# Two short helices on a Rho-binding antiterminator

The surface in question is one flank of a small bacterial protein: a helical stretch with acidic, polar and greasy side chains, bordered by strands and loops. The protein is a Rho-binding antiterminator from Ignavibacteriota, and the chain shown may be one domain of it. The binder is a 70-residue minibinder that covers this flank with two helices joined by a loop. No binding measurement enters this account: structures and outcomes alike are computed.

Target sequence: MQNYSPINCSFYDQLENAIVIKEKVLFEYLNENQSMEKYEGILLDIYSRDKAEFVKLADGCSVRLDFIHKLNDIENIGSCKI

Starting binder sequence: QQQQNFSRREIRRIILQALKRKAKKLIRRRKKRLNLQNNHGNSFAKQLKRVLRLVKKILKKLRRKFFQQQ

## The surface under the two helices

The target's helical residues run from Cys9 to Ile21. Beside them lie strand residues, including Asp45, Ile46 and Glu53, and loop residues such as Tyr4, Pro6 and Lys51.

The binder's helix 1 is rich in arginine. In the starting model, its Arg29 forms salt bridges with the target's Glu16 and Asp45, Arg30 with Asp13 and Glu16, and Arg33 with Glu53. Leu36 sits on the target's Lys51 and Glu53. On helix 2, Arg50 pairs with the target's Asp13, while Leu54, Ile58 and Lys61 follow the target helix towards Ile21.

## Val20 on the target helix

The first trial makes one change in helix 2, I58L. In this variant, the bond with the target is predicted to be stronger than in the starting design, by a plain margin. Ile58 rests on the target's Val20, and Leu58 does the same. Around it, the binder's Leu54 now also reaches Val20, and Lys57 lies against Ile21. Leucine is as greasy as isoleucine but differently branched, which may let the neighbors settle closer. I58L is carried forward into the working design.

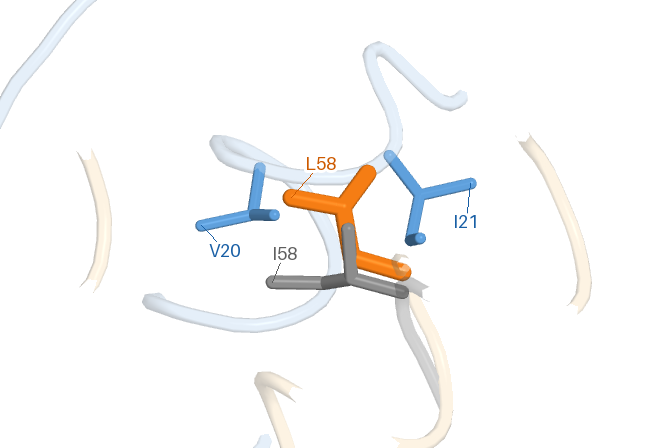
Close-up of I58L near the target's Val20 and Ile21, with the old side chain in gray, the new one in orange and the target's residues in blue. Here and below, any dashes link polar atoms that lie close in one sampled model; the text goes by what most predictions agree on, which may be fewer bonds.

## The Lys51–Glu53 edge and the acidic patch

The next trial moves to helix 1 with L36Y. Its predicted binding outlook is strongly negative against the working design. Leu36 covers the target's Lys51 and Glu53; with Tyr36 the model finds no placement it can trust, so there are no new contacts to read. The bulkier, partly polar tyrosine may simply not fit a spot that held a compact greasy side chain. Leu36 stays.

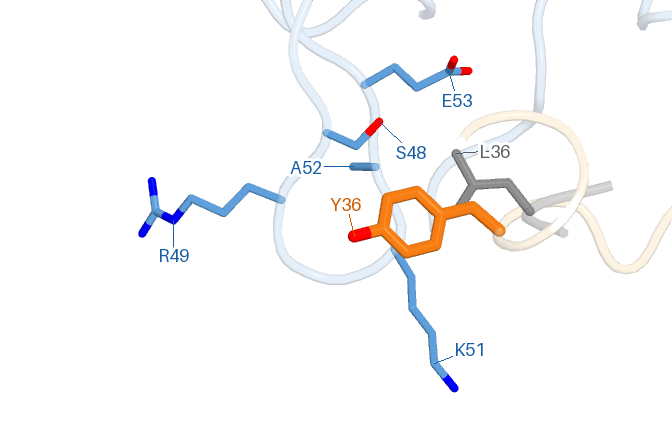
Close-up of L36Y beside the target's Lys51, Ala52 and Glu53.

Another trial joins two helix 1 changes, R30H + L36T. The computed verdict is unfavorable, again by a wide margin. Arg30 had lain on the target's Tyr12 and formed salt bridges with Asp13 and Glu16, while Leu36 had its place over Lys51 and Glu53. No reliable pose emerges for the pair. Histidine is a weaker source of positive charge than arginine, and threonine is smaller and more polar than leucine, so either change could contribute; the trial cannot divide the blame. Neither is kept.

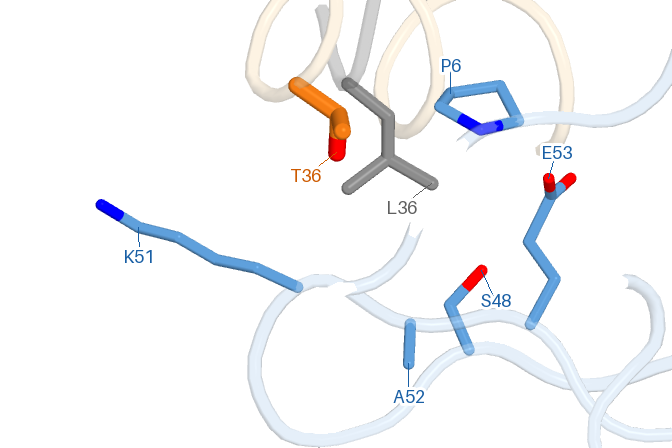
Close-up of L36T, laid onto the earlier design's pose, near the target's Pro6, Lys51 and Glu53.

R29M + R50Y changes one arginine on each helix. In this variant, the bond with the target is predicted to be far weaker than in the working design. Arg29 had bridged the target's Glu16 and Asp45 and hydrogen-bonded to the backbone of Ile46, and Arg50 had paired with Asp13. Methionine and tyrosine carry no positive charge to offer these acids, a likely reason that the complex can no longer be placed with confidence. Which loss matters more is unresolved, and both arginines remain.

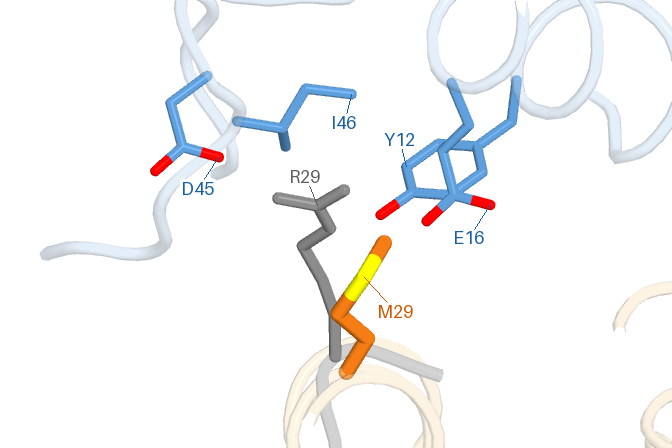
Close-up of R29M, laid onto the earlier design's pose, near the target's Glu16, Asp45 and Ile46.

The next trial is a subtle one, L26I in helix 1. Its binding outlook is likely negative, by a plain rather than a large margin. Ile26 still touches the target's Glu16 and Val20, just as Leu26 did. The losses are on helix 2: Leu54 leaves Val20, and Lys57 gives up its hydrogen bond to Asn17 and its contact with Ile21. Since the two side chains are equal in size and greasiness, the different branching may be what disturbs the fit. Leu26 stays.

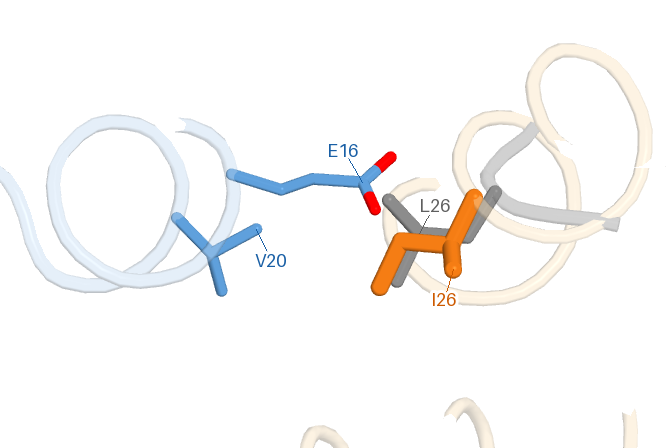
Close-up of L26I near the target's Glu16 and Val20.

R29N + R30I + K32M alters three basic residues of helix 1 together. Looking at this combination, the predicted binding verdict is unfavorable, and heavily so. Arg29 and Arg30 had supplied the salt bridges to the target's Asp13, Glu16 and Asp45, whereas Lys32 only grazed Ser48. The model offers no dependable pose for the variant. Three positive charges vanish opposite an acidic patch, which probably hurts, though no single change can be held responsible. All three residues are retained.

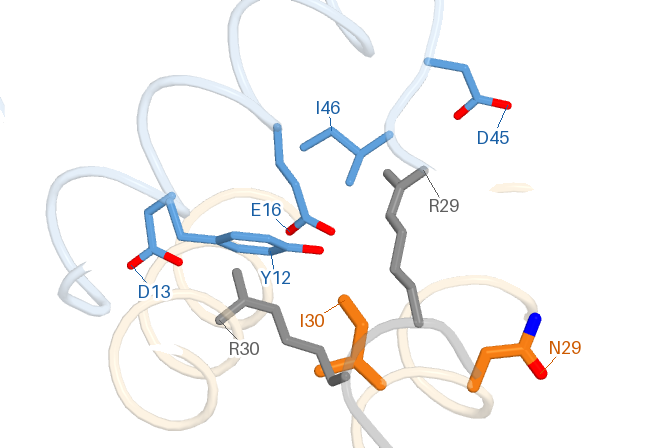
Close-up of R29N and R30I, laid onto the earlier design's pose, near the target's Asp13, Glu16 and Asp45.

## The Asn17–Ile21 end of the target helix

Back on helix 2, one trial makes the change K57Q. The bond with the target is predicted to be about as strong as in the working design. Lys57 had hydrogen-bonded to the target's Asn17 and lain against Ile21; the shorter Gln57 only skims Asn17, and Leu54 loses its touch on Val20. That these losses cost so little suggests that the lysine's contacts contribute modestly. With no predicted gain, Lys57 stays.

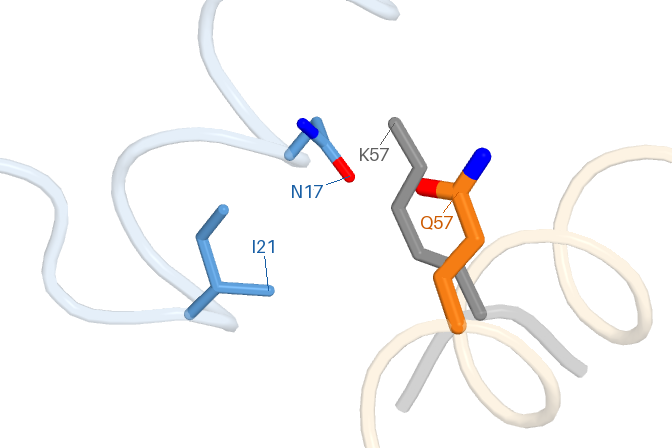
Close-up of K57Q near the target's Asn17 and Ile21.

L58F returns to the position over Val20. Its binding outlook is likely neutral relative to the working design. Phe58 still covers the target's Val20, but Leu54 drops its contact there and Lys57 its contact with Ile21. Both side chains are greasy, which may be why the larger ring is tolerated. Leu58 is kept.

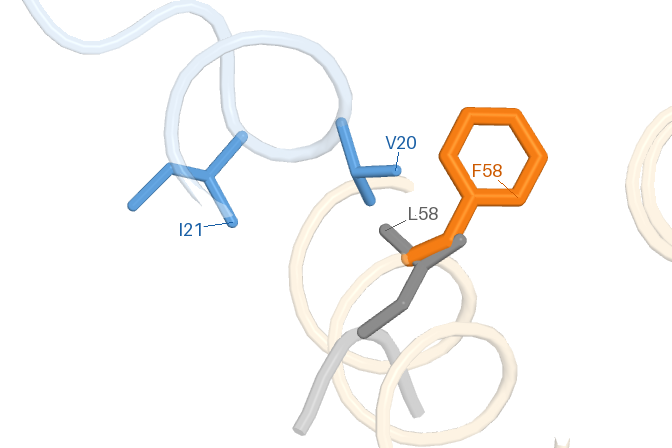
Close-up of L58F near the target's Val20 and Ile21.

The next trial pairs a loop change with one in helix 2, H40G + K61Q. Looking at the pair, the predicted binding verdict is favorable, by a large margin. Residue 40 has no steady contact with the target before or after. Lys61 had hydrogen-bonded to the backbone of the target's Ile21 and lain against that residue; Gln61 instead hydrogen-bonds to Asn17. The binder's Lys65 now bonds to the Ile21 backbone, Leu62 covers Ile21, and Leu58 adds Asn17. Some contacts disappear too, as Leu26 and Leu54 both leave Val20. An uncharged polar glutamine is a natural partner for asparagine, but the trial does not separate its effect from that of the loop glycine. Both changes join the working design.

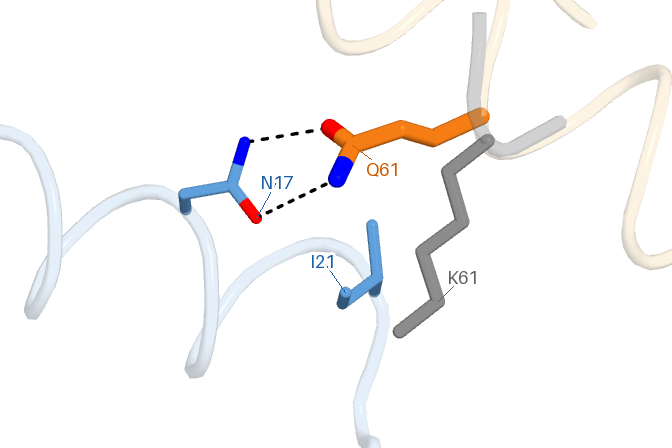
Close-up of K61Q near the target's Asn17 and Ile21, with the old binder laid onto the new pose.

## Glu53, and the outer end of helix 2

R33V + Q47H again touches both helices. In this variant, the bond with the target is predicted to be far weaker than in the working design. Arg33 had formed a salt bridge with the target's Glu53, hydrogen-bonded to the backbone of Ile7 and covered Tyr12. Val33 reaches only Pro6, and His47 loses a marginal brush with Cys9. The whole pose shifts: Arg29 gives up its salt bridges to Glu16 and Asp45, while the binder's Lys22 picks one up with Glu16. Valine has no charge to answer Glu53, a probable part of the problem, although Q47H is not tested apart. Neither change is kept.

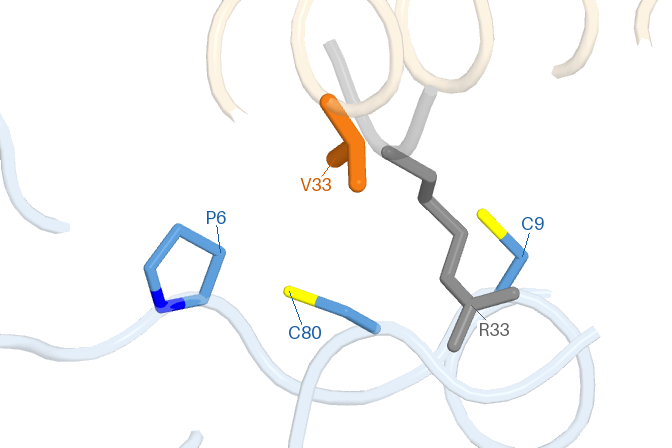
Close-up of R33V near the target's Pro6, Cys9 and Cys80, with the old binder laid onto the new pose.

F67M sits near the end of helix 2. Its predicted binding outlook is likely neutral. Neither Phe67 nor Met67 has a steady contact with the target, which fits the absence of a clear effect. Phe67 stays.

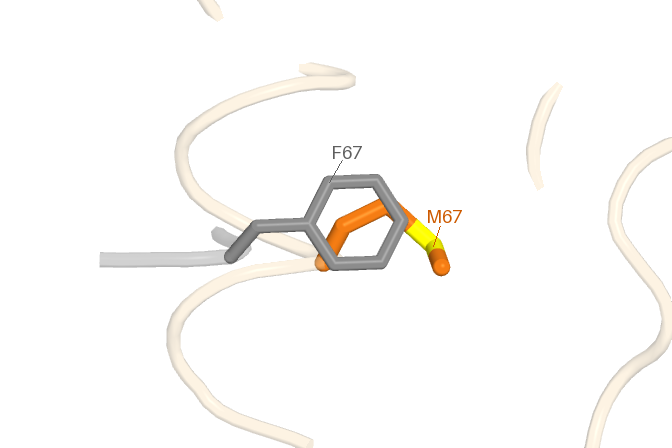
Close-up of F67M, where no target residue is close enough to be drawn.

## The Tyr4, Pro6 and Cys80 loops

One trial combines three changes, Q2H + L36I + Q37M. Looking at them together, the computed binding verdict is favorable, by a plain margin. Residue 2 has no steady contact in either version. Ile36 keeps the target's Lys51 and Glu53 and adds Tyr4. Met37 keeps Pro6, as Gln37 had, and adds Cys80. On helix 2, Gln61 now also lies against Ile21. Methionine is greasier than glutamine and may suit Pro6 and Cys80 better, but the gain belongs to the set, not to any one member. All three changes are carried forward.

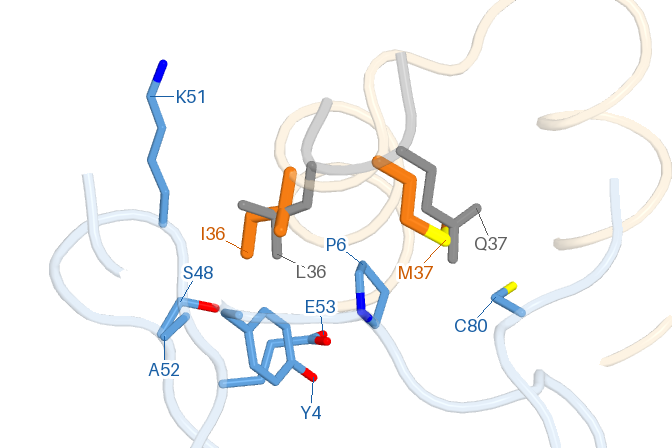
Close-up of L36I and Q37M near the target's Tyr4, Pro6, Lys51, Glu53 and Cys80.

## Val20 and the Lys51 edge revisited

L58E puts an acid into helix 2. In this variant, the bond with the target is predicted to be far weaker than in the working design. Glu58 still touches the target's Val20 but no longer Asn17. Nearby, Arg50 leaves Cys9, Gln61 loses its hydrogen bond to Asn17, and Leu62 leaves Ile21; Leu26 gains Val20 in partial return. A charged side chain against greasy valine is a likely cause, and here the change stands alone, so the predicted loss can be assigned to it. Leu58 stays.

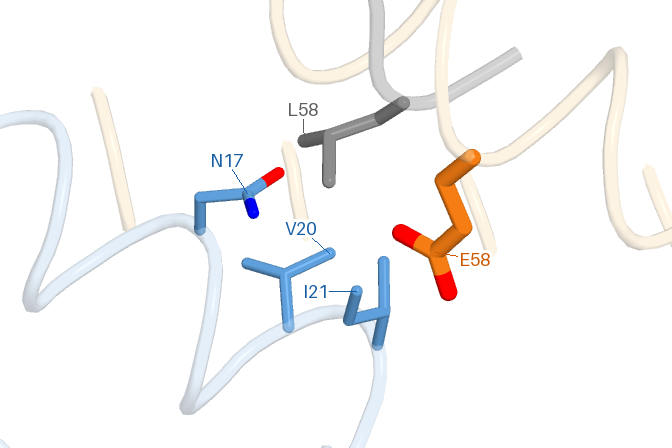
Close-up of L58E near the target's Asn17, Val20 and Ile21.

I36K + S43Y alters one residue on each helix. Its predicted binding outlook is strongly negative. Ile36 had covered the target's Tyr4, Lys51 and Glu53, while Ser43 was only marginally near Ile82. The model cannot settle on a credible pose. Lys36 would bring a positive charge close to the target's Lys51, which may contribute, but S43Y could share the blame. Both original residues remain.

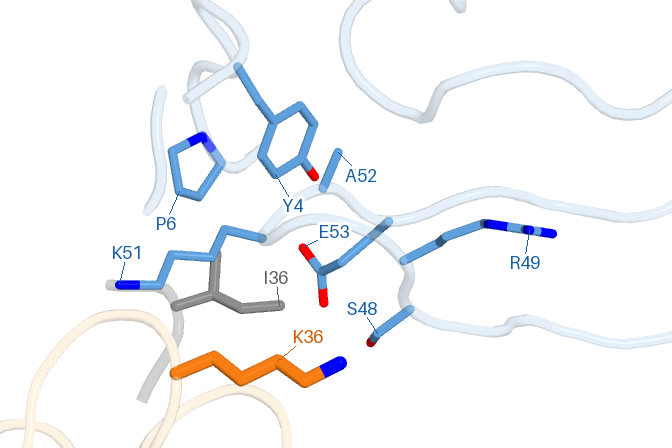
Close-up of I36K, laid onto the earlier design's pose, near the target's Tyr4, Lys51 and Glu53.

V51I + L59Y changes two helix 2 residues. Looking at the pair, the predicted binding verdict is neutral. Neither position has a steady contact with the target before or after, so the interface gives no reason to expect much. Val51 and Leu59 stay.

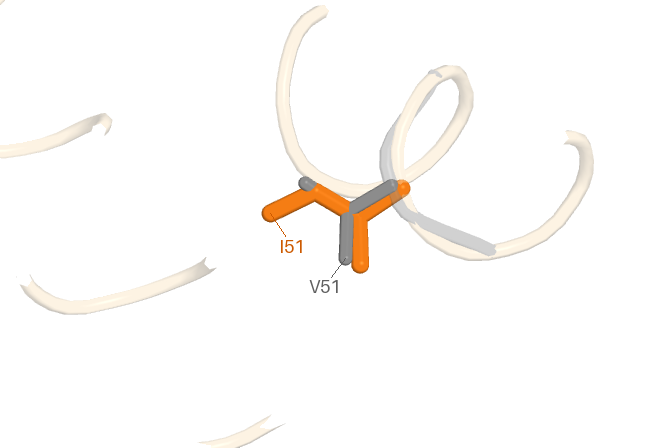
Close-up of V51I, where no target residue is close enough to be drawn.

L26M + V55L revisits helix 1 together with a helix 2 position. The bond with the target is predicted to be about as strong as in the working design. Met26 covers the target's Glu16 as Leu26 did, and residue 55 makes no steady contact in either form. Leucine and methionine are both greasy and similar in size, which probably explains the tolerance. Neither change is adopted.

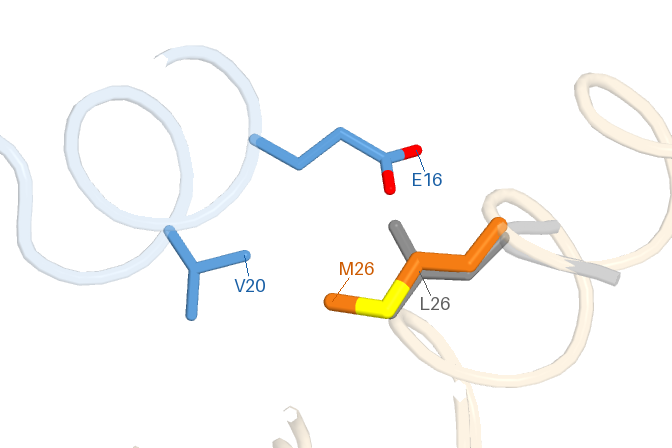
Close-up of L26M near the target's Glu16 and Val20.

## The complete interface

The overall best design is therefore the one that carries Q2H, L36I, Q37M, H40G, I58L and K61Q. It is predicted to bind far better than the starting design, in a pose the model holds with confidence.

Final binder sequence: QHQQNFSRREIRRIILQALKRKAKKLIRRRKKRLNIMNNGGNSFAKQLKRVLRLVKKLLKQLRRKFFQQQ

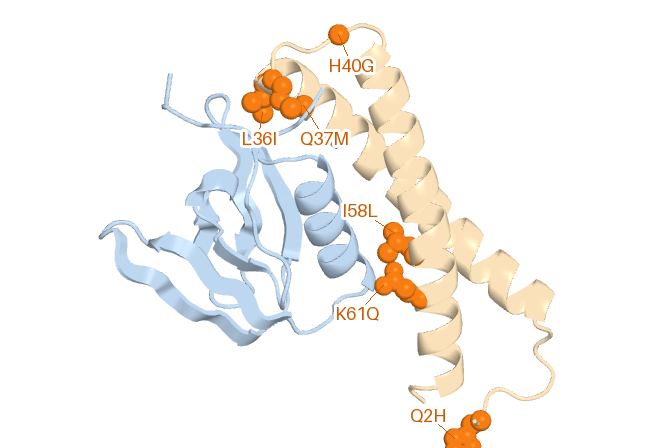
The whole final complex, with the target in pale blue, the binder in pale orange and the side chains that differ from the start as orange spheres.

## What this target wants from a binder

The predictions favor positive charge opposite the target's acids. Arg29, Arg30 and Arg50 face Asp13, Glu16 and Asp45, and Arg33 faces Glu53. Every trial that replaces any of them scores far worse, but always alongside another change, so their individual weights remain open.

Position 36 asks for a compact, greasy side chain: leucine and isoleucine both serve, while tyrosine alone is strongly disfavored, and threonine and lysine fail in combinations. Position 58, over Val20, also wants a greasy residue. Leucine is favored over isoleucine, phenylalanine is about equal, and glutamate is best avoided. At position 26, leucine or methionine looks preferable to isoleucine.

Near Asn17 and Ile21, glutamine at 61 is a promising choice, as is methionine at 37 beside Pro6 and Cys80, though each arrived with other changes. Changes at positions without steady target contact, such as 67, 51 and 59, offer little predicted return.